Q: The target is the DksA C4-type domain-containing protein from Patescibacteria bacterium, and the binder is a nanobody.
Target sequence: MPEIIVDLPPSFKAPEVDAVLDKIFGRSRTKSIKDATCIKCEDTDLSFKDELSVIEYSISGLCQTCQDDLFGDE
Starting nanobody: DVQLVESGGGLVNPGGSLRLSCAASGRTVSKYLMGWFRQAPGKEREFVVAILGDGITIDAVSLEGRFTISRDNAKNTVYLQINSLRPEDTAVYYCASLRGLIAIFRKNPDAVDYWGQGTLVTVSS

In silico complex, binder last:
């Protein structure tokens, strides 16, 4: 599968998204994305399996492994 | 194939409670992001509540905590408990298997893997 290296700015989402994710994971969504780290596990090796996973990272700050764990991986 | 089958809808009185069920096949509900959406007449489908694979839940703030998601892993079933029902809760309620949180925050249809066919809840006025 192609890997996509992500260097994306934080999403311009409403403040309630930031608050929800901060409460769930204990970390700032915008800072995690700015620093190119995973909001959940802090991994810095951000490789993604497809474009939707890259876009998901720009919203939630979750790396591929955490997306698979939390959203399901067949 | 993945199938999501909702049940439990019906006519209820204001102030009442109702529990909807979503029986899943082809996916293990404890391992996937599962959620509930609803669509009132003349309105867009909107997010209600979701549960992540680790059991953490996310609910729409506008619904004031009246909607609770849970699951029974042995039955591979997801539930929506609706309390303090109001006429504006009248809608078709859909169970969904979501690809990511983008489906919740950005209305991205590509981030919804599967929809159920829906179950109608009517709250009398």
């Amino acid at each position: 599968m192609p890997e996509i290296i992500v260097d994306l700015p934080p999403s311009f989402k409403a403040p309630e998204v930031d608050a929800v994710l901060d409460k769930i994971f204990g970390r700032s969504r915008t800072k995690s994305i700015k620093d190119a780290t995973c909001i959940k596990c802090e991994d810095t090796d951000l490789s993604f399996k497809d474009e939707l996973s890259v876009i998901e990272y720009s919203i939630s700050g979750l790396c591929q492994t955490c997306q698979d764990d939390l959203f399901g991986d067949e | 194939d993945v199938q999501l089958v909702e049940s439990g809808g019906g006519l209820v009185n204001p102030g009442g409670s109702l529990r909807l069920s979503c029986a899943a096949s082809g996916r293990t509900v404890s391992k996937y992001l599962m959620g509930w959406f609803r669509q009132a007449p003349g309105k867009e489908r909107e997010f209600v509540v979701a549960i992540l694979g680790d059991g953490i839940t996310i609910d729409a703030v506008s619904l004031e905590g009246r909607f609770t998601i849970s699951r029974d892993n042995a039955k591979n079933t997801v539930y929506l408990q609706i309390n303090s029902l109001r006429p504006e809760d009248t809608a078709v309620y859909y169970c969904a298997s979501l690809r990511g949180l983008i489906a919740i925050f950005r209305k991205n249809p590509d981030a919804v893997d599967y929809w159920g066919q829906g179950t109608l809840v009517t709250v009398s006025s």
All structures here, and all effects on binding, are computed rather than measured at the bench. Residues are numbered sequentially along each chain, not by an antibody scheme. The first mutant is L33R/G100H. It puts arginine in place of Leu33 in CDR1 and histidine in place of Gly100 in CDR3. What happens?

A: Computed binding goes down by a large margin, so the starting design remains the incumbent. There, the binder's Leu33 lies against the target's Phe71 and shares a backbone-to-backbone hydrogen bond with it, while Gly100 only comes near the target's Glu56 and Phe71. The mutant has no reliably predicted pose, so its new contacts can't be read. A likely reason is that a charged arginine is a poor replacement for a greasy leucine against Phe71. The two substitutions came together, though, so the blame can't be divided between them.

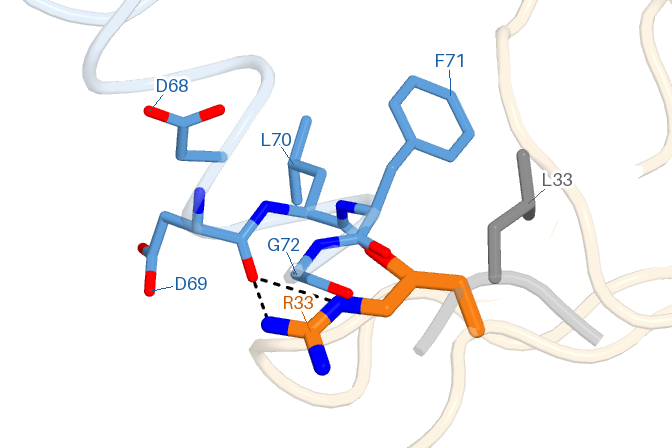
L33R, with the old side chain in gray, the new one in orange and the target's Asp68, Asp69, Leu70, Phe71 and Gly72 in blue. Only one of the repeated predictions is pictured each time, with dashes for its possible hydrogen bonds; the text counts only contacts that most of the models share.

Q: Next is F105V/R106K, two neighbors in CDR3. Phenylalanine becomes the smaller valine, and arginine becomes lysine, which keeps the positive charge. How does this mutant compare with the incumbent?

A: Predicted affinity decreases, and the incumbent stays. Phe105 had packed on the target's Val17 and Ile59. Val105 still reaches Ile59 but meets Ala14 instead of Val17. At the next position, Arg106 had rested on Ile59, whereas Lys106 moves to the target's Phe12. Elsewhere, the binder's Ile58 trades Ile24 for Val20, Leu101 picks up Val17, and Asp110 loses its contact with Leu52. One plausible reading is that valine is too small to fill the space of an aromatic ring, but the lysine may share responsibility.

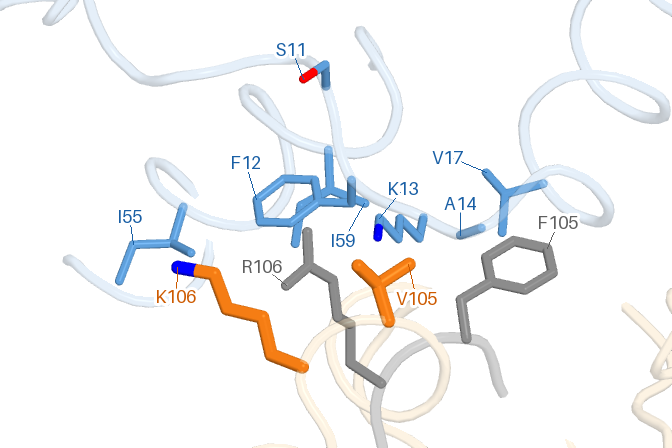
F105V and R106K, with the target's Ser11, Phe12, Lys13, Ala14, Val17, Ile55 and Ile59.

Q: What about Y32L/L52F? The first substitution replaces a CDR1 tyrosine with leucine, and the second replaces a CDR2 leucine with phenylalanine.

A: This mutant is predicted to weaken binding, so nothing is carried forward. In the incumbent, Tyr32 packs on the target's Gly72 and Glu74 and hydrogen-bonds to Glu74. Leu32 keeps only Gly72. At position 52, leucine had sat on the target's Leu70, and the phenylalanine turns to Ile24 and Phe71 instead. Backbone hydrogen bonds from the binder's Leu33 to Phe71 and from Gly53 to Leu70 disappear, as does Asp54's packing on Leu70. Arg27 does gain a hydrogen bond to the backbone of Gly72, and Ile58 gains Val20. The lost backbone bonds may outweigh these gains, but which substitution causes their loss is unknown.

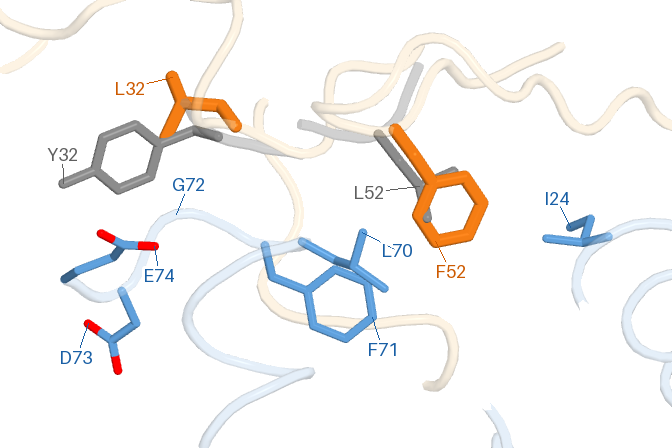
Y32L and L52F, with the target's Ile24, Leu70, Phe71, Gly72, Asp73 and Glu74.

Q: The next mutant, R27T/Y32D, changes CDR1 twice. A positive arginine becomes a neutral threonine, and Tyr32 becomes a negative aspartate. Where does that leave predicted binding?

A: Computed binding is essentially unchanged, and the incumbent is kept. The contacts change more than the outcome does. Arg27 had formed a salt bridge with the target's Glu74, and Thr27 has no lasting contact. Asp32 gives up tyrosine's packing and hydrogen bond at the same end of the target, coming only marginally close to Leu70, Phe71 and Gly72. Asp110 also loses its contact with Leu52. It seems that the Glu74 contacts contribute little to the prediction, although a pair of substitutions could also hide opposing effects.

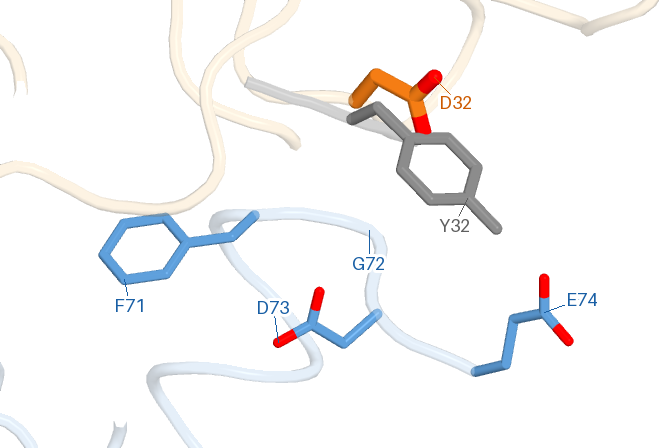
Y32D, with the target's Phe71, Gly72, Asp73 and Glu74.

Q: Now G53A/K107R. Gly53 in CDR2 gains a methyl group, and Lys107 in CDR3 becomes arginine, with the same charge. Does the mutant differ from the incumbent?

A: Yes, predicted affinity increases, and G53A/K107R becomes the new incumbent. Gly53 already shared a backbone-to-backbone hydrogen bond with the target's Leu70. Ala53 preserves that bond and adds packing on Leu70. Position 107 has no steady target contact either before or after, and Lys31 loses its backbone hydrogen bond with Gly72. The small hydrophobic methyl against Leu70 is the likelier source of the gain, but K107R was never separated from it.

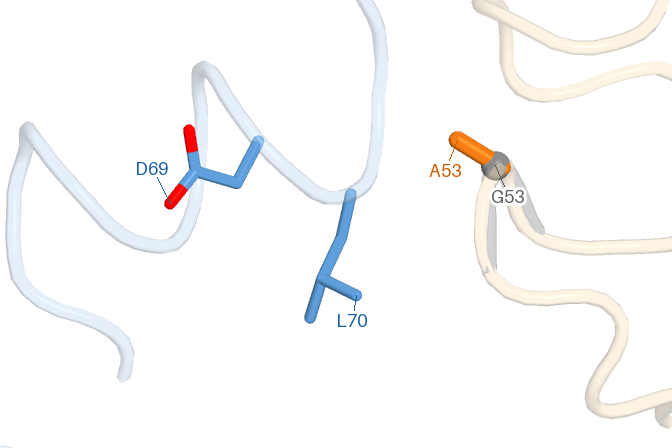
G53A, with the old binder laid onto the new pose, beside the target's Asp69 and Leu70.

Q: From that incumbent, L52W is tried alone. It replaces the CDR2 leucine with the largest aromatic side chain. What does it do?

A: It is predicted to weaken binding, so Leu52 stays for now. That may seem surprising, because the contacts grow: Leu52 packs on the target's Phe71, whereas Trp52 touches Leu21, Ile24, Phe25, Leu70 and Phe71. In CDR3, Leu101 gains Leu21 while Phe105 loses it. Perhaps the bulky tryptophan crowds Phe105, offsetting its own wider contact. The lesson is that a longer list of contacts doesn't guarantee a better prediction.

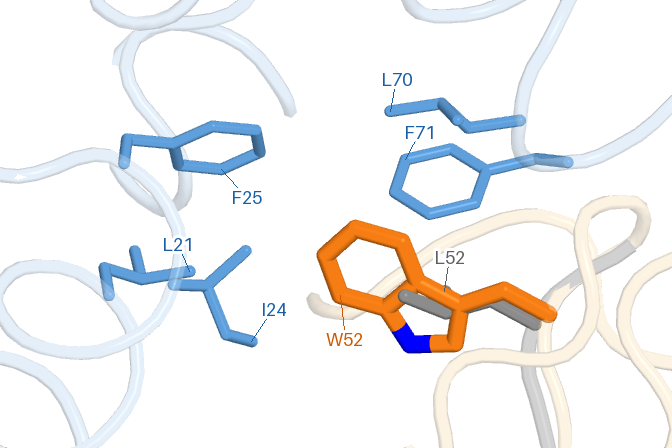
L52W, with the target's Leu21, Ile24, Phe25, Leu70 and Phe71.

Q: Suppose the same L52W is combined with F105Y, which adds a hydroxyl to the CDR3 aromatic ring. How does L52W/F105Y fare against the incumbent?

A: Computed binding goes up this time, and both substitutions are carried forward. Trp52 makes the same broad set of contacts as it did alone. Phe105 had packed on the target's Phe12, Val17, Leu21 and Ile59, while Tyr105 holds Val17 and Ile59 and adds Glu16. Leu101 again gains Leu21, and Ile58 loses Ile24. Since L52W alone falls short, F105Y evidently helps once tryptophan is present. Tyrosine's polar hydroxyl may suit the neighborhood of the charged Glu16 better than a bare phenylalanine ring. F105Y without L52W remains untested.

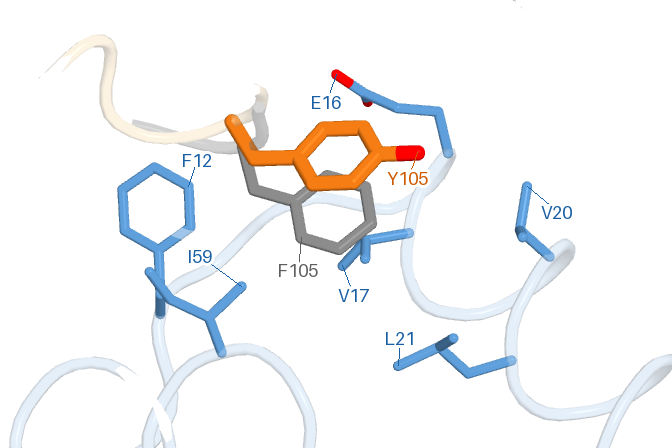
F105Y, with the target's Phe12, Glu16, Val17, Val20, Leu21 and Ile59.

Q: Back in CDR1, Y32S swaps the tyrosine for a small, polar serine. What is the result?

A: Predicted affinity holds steady, and the incumbent keeps its tyrosine. Tyr32 packs on the target's Gly72 and Glu74, and Ser32 does little more than approach Phe71. Losing a whole aromatic ring with no clear cost suggests that this side chain adds little to the prediction. That agrees with the flat result for Y32D, where a second substitution was present.

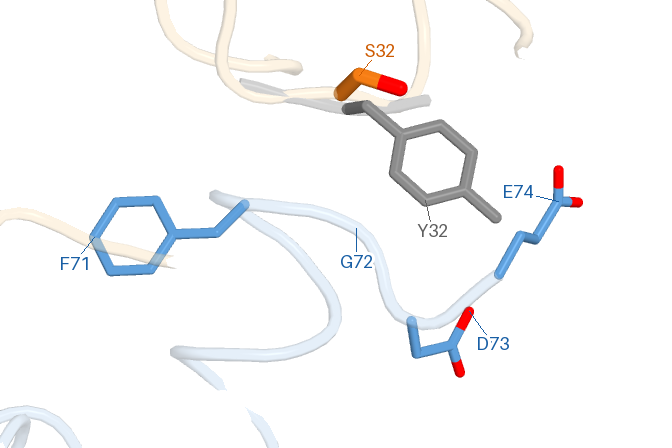
Y32S, with the target's Phe71, Gly72, Asp73 and Glu74.

Q: Position 105 comes up again with Y105N, which replaces the aromatic ring with a short, polar amide. How does that mutant do?

A: Computed binding goes down sharply, and Tyr105 stays. The tyrosine touches the target's Glu16, Val17 and Ile59, and Asn105 keeps only Ile59. Its neighbor Arg106 also loses its packing on Phe12 and Ile59. Asparagine probably offers too little hydrophobic surface for this spot.

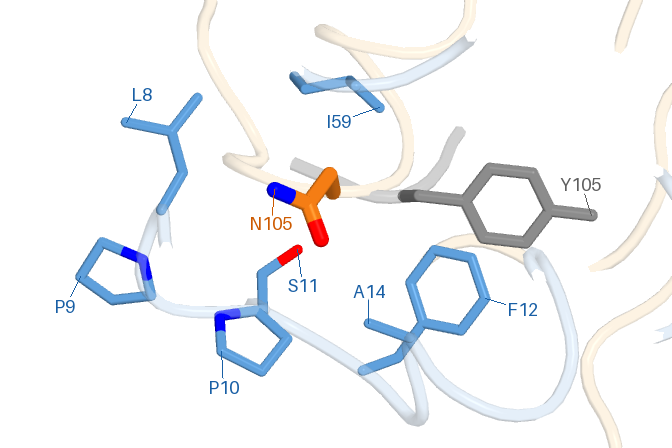
Y105N, with the target's Leu8, Pro9, Pro10, Ser11, Phe12, Ala14 and Ile59.

Q: I102A also trims a CDR3 side chain, cutting isoleucine back to a methyl group. What does the prediction say?

A: I102A is predicted to strengthen binding, and it joins the incumbent. Ile102 packs on the target's Ile55 and Ile59, and its backbone hydrogen-bonds to Glu56. Ala102 gives up both packing contacts but keeps the backbone bond. The contact changes don't account for a gain, since on their face they are a loss. What they do show is that the bond to Glu56 doesn't need the larger side chain.

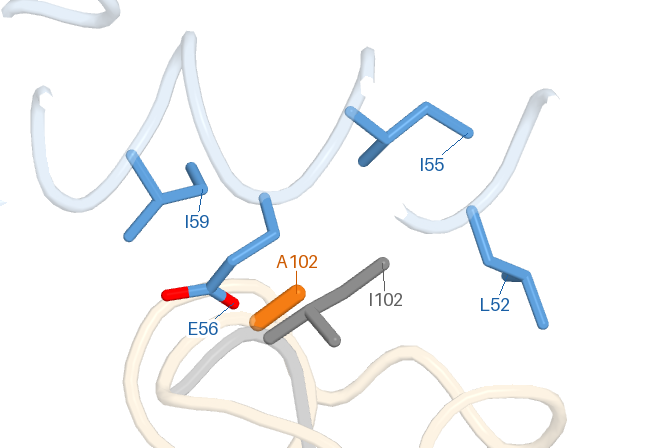
I102A, with the target's Leu52, Ile55, Glu56 and Ile59.

Q: In CDR2, A53Y puts a large aromatic residue where the small alanine now sits. What follows?

A: Predicted affinity decreases severely, so Ala53 is retained. The alanine packs on the target's Leu70 and shares a backbone-to-backbone hydrogen bond with it. Tyr53 still packs on Leu70, but that bond is gone and the whole binding pose shifts. Leu33 loses its backbone bond with Phe71, Asp54 loses Leu70, and Arg99 loses its salt bridge with Asp50. The simplest inference is that tyrosine is too bulky for such a close approach of the two backbones.

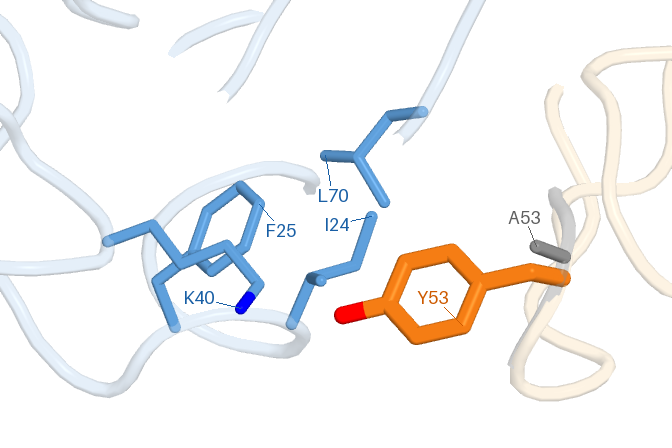
A53Y, with the old binder laid onto the new pose, beside the target's Ile24, Phe25, Lys40 and Leu70.

Q: The next mutant, I58R/L101R, places arginine at two hydrophobic positions, one in CDR2 and one in CDR3. Is it any better?

A: No, computed binding goes down heavily, and the incumbent is unchanged. Ile58 packs on the target's Val20. Leu101 packs on Ser60 and Phe71, and its backbone hydrogen-bonds to Glu56. With both arginines in place, the predicted pose is too uncertain to give trustworthy contacts. Two positive charges probably fit poorly among mainly hydrophobic contacts, though the pair doesn't reveal which one does more harm.

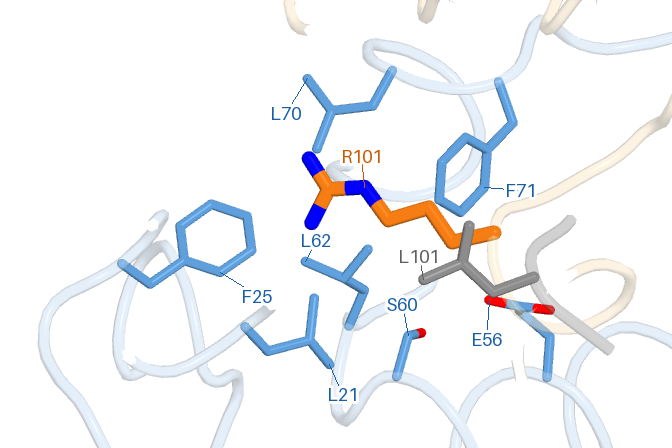
L101R, laid onto the earlier design's pose, with the target's Leu21, Phe25, Glu56, Ser60, Leu62, Leu70 and Phe71.

Q: I56L is a much gentler substitution in CDR2, exchanging one hydrophobic side chain for another of equal size. Does it matter?

A: It does: the mutant is predicted to weaken binding, and Ile56 remains. Both isoleucine and leucine pack on the target's Ile24. Around them, Tyr32 gains contact with Asp73, while Ile58 loses Val20. Leucine branches at a different point, so its shape may disturb the neighboring fit, but the direct contact alone doesn't explain the drop.

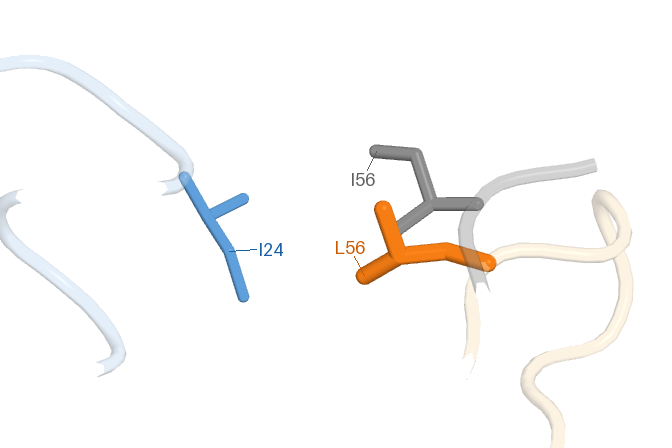
I56L, with the target's Ile24.

Q: And I56M, which puts a longer, unbranched hydrophobic chain at the same position?

A: Predicted affinity decreases here too, so isoleucine is kept again. Met56 still packs on the target's Ile24, with no other contact change to point to. The contacts therefore leave the result unexplained. Taken with I56L, it suggests that the shape of the side chain matters here as well as its hydrophobicity.

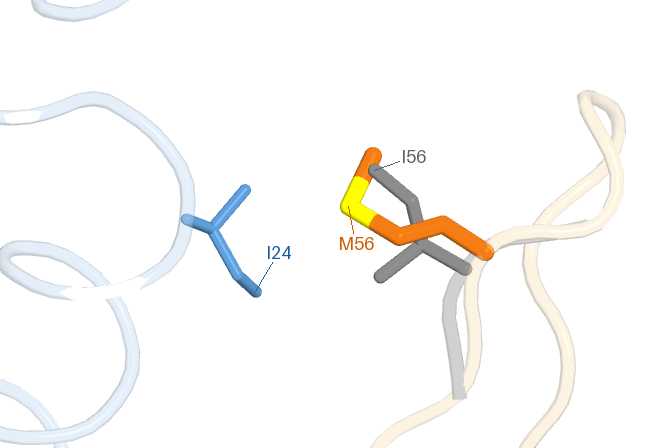
I56M, with the target's Ile24.

Q: L98T replaces a CDR3 leucine with a smaller, more polar threonine. What effect does that have?

A: Computed binding goes down, and Leu98 stays in the incumbent. Neither side chain has more than a marginal approach to the target's Phe71, so direct contact offers no explanation. The leucine may instead help support the loop from within the binder, but that is only a possibility.

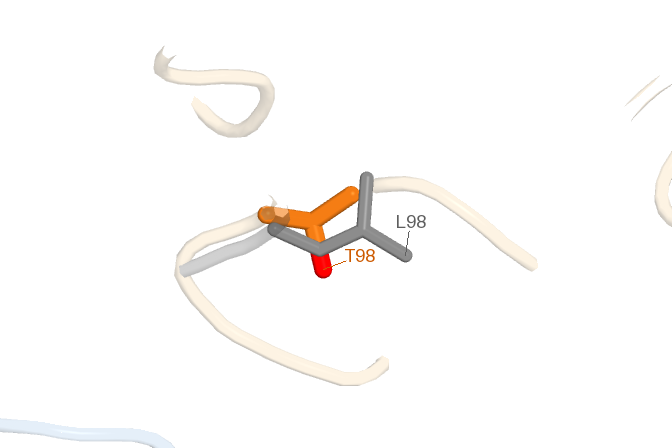
L98T, with no target residue close enough to be drawn.

Q: Tyr32 is changed once more, this time by Y32G, which removes the side chain altogether. Does the mutant hold up?

A: It doesn't; predicted affinity decreases by a wide margin, and Tyr32 stays. The tyrosine packs on the target's Gly72 and Glu74, and its side chain hydrogen-bonds to the backbone of Asp73. Gly32 instead forms a backbone-to-backbone bond with Leu70. Meanwhile, Leu33 and Ala53 lose their backbone bonds with Phe71 and Leu70, and Trp52 loses Phe25. Serine was tolerated here, so loss of the ring is unlikely to be the whole story. Glycine's extra backbone flexibility may be what unsettles the loop.

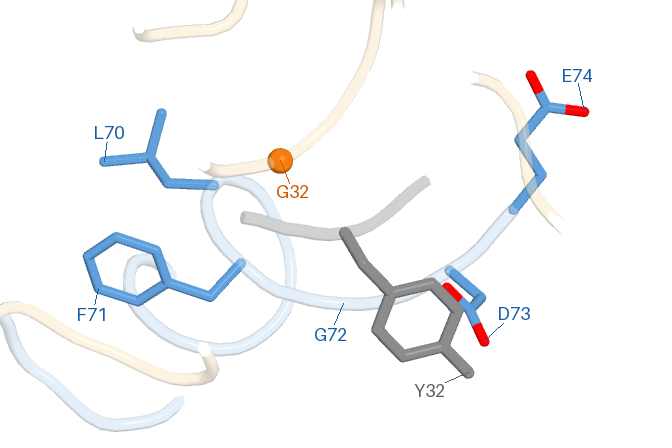
Y32G, with the target's Leu70, Phe71, Gly72, Asp73 and Glu74.

Q: Y105W keeps an aromatic residue at position 105 of CDR3 but makes it larger. How does it compare?

A: This substitution is predicted to weaken binding greatly, and Tyr105 is retained. The tyrosine packs on the target's Glu16 and Val17. Trp105 keeps Val17 but exchanges Glu16 for Val20, and Trp52 loses Leu21. Tryptophan is probably too large for this site, so being aromatic isn't enough.

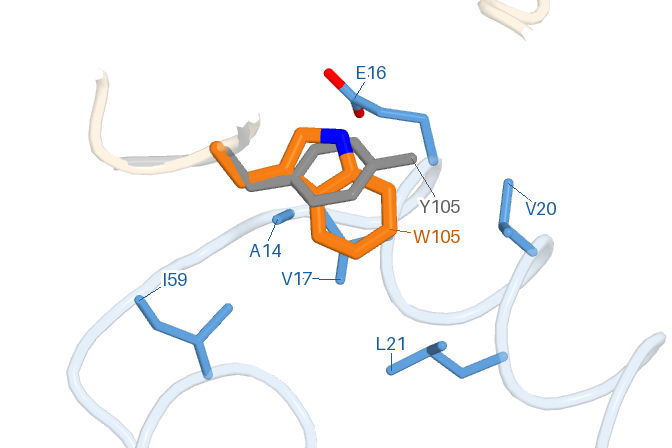
Y105W, with the target's Ala14, Glu16, Val17, Val20, Leu21 and Ile59.

Q: What about G100A/L101S, side by side in CDR3? Glycine gains a methyl group, and leucine becomes a small, polar serine.

A: Computed binding goes down by a large amount, leaving the incumbent in place. Gly100 only skirts the target's Glu56 and Phe71, while Leu101 packs on Ser60 and Phe71 and makes a backbone hydrogen bond to Glu56. The mutant's pose can't be predicted with confidence, so the fate of those contacts is unknown. Losing leucine's hydrophobic bulk beside Phe71 is a reasonable suspect, but G100A can't be excluded.

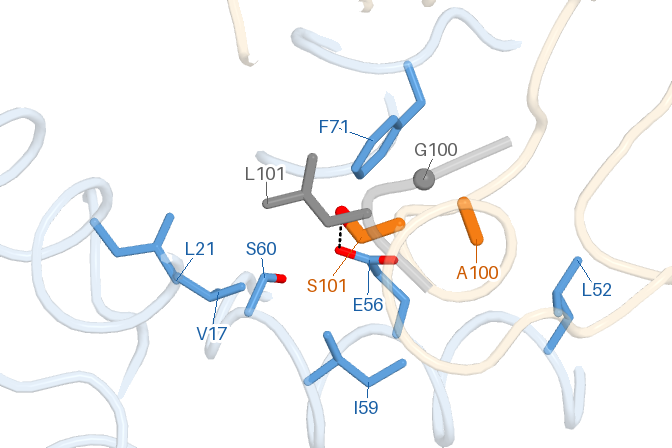
G100A and L101S, with the target's Val17, Leu21, Leu52, Glu56, Ile59, Ser60 and Phe71.

Q: Which design comes out best overall, and how does it differ from the start?

A: The best is the incumbent that emerged with I102A. It carries L52W, G53A, I102A, F105Y and K107R, and its predicted affinity is far higher than that of the starting nanobody.
Final nanobody: DVQLVESGGGLVNPGGSLRLSCAASGRTVSKYLMGWFRQAPGKEREFVVAIWADGITIDAVSLEGRFTISRDNAKNTVYLQINSLRPEDTAVYYCASLRGLAAIYRRNPDAVDYWGQGTLVTVSS

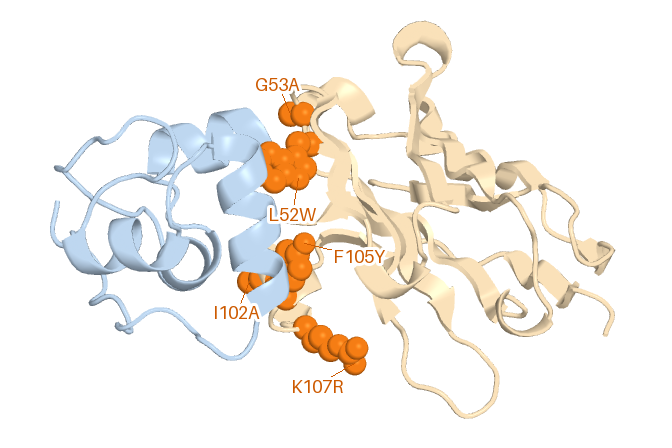
The whole final complex, with the target in pale blue, the binder in pale orange and the side chains that differ from the start as orange spheres.

Q: What, then, does this target want from a binder?

A: The predictions favor a mostly hydrophobic surface, shaped to fit the target's Val17, Val20, Leu21, Ile24, Ile59, Leu70 and Phe71. In CDR2, position 52 favors tryptophan, but only when tyrosine is at 105; with phenylalanine there, leucine does better. Position 53 needs to be small: alanine sits in the best design, although its gain came alongside K107R, and tyrosine is strongly disfavored. Position 56 prefers isoleucine to leucine or methionine.

In CDR3, position 105 calls for a mid-sized aromatic, with tyrosine the best partner for Trp52. Asparagine and tryptophan both fare far worse, and valine did poorly alongside R106K. Alanine is enough at 102, where the backbone bond to Glu56 survives. Leucine looks right at 101 and 33, and isoleucine at 58, but the evidence is shared: each was replaced only as part of a pair. Arg99 forms a salt bridge with the target's Asp50 in the final model and is worth keeping, though no substitution tested it.

Position 32 is more forgiving of side chains, accepting serine and, alongside R27T, aspartate. Glycine there is a large step down. The main things to avoid are arginine in the hydrophobic center, bulk where the backbones meet at Leu70, and the assumption that more contacts must mean stronger predicted binding.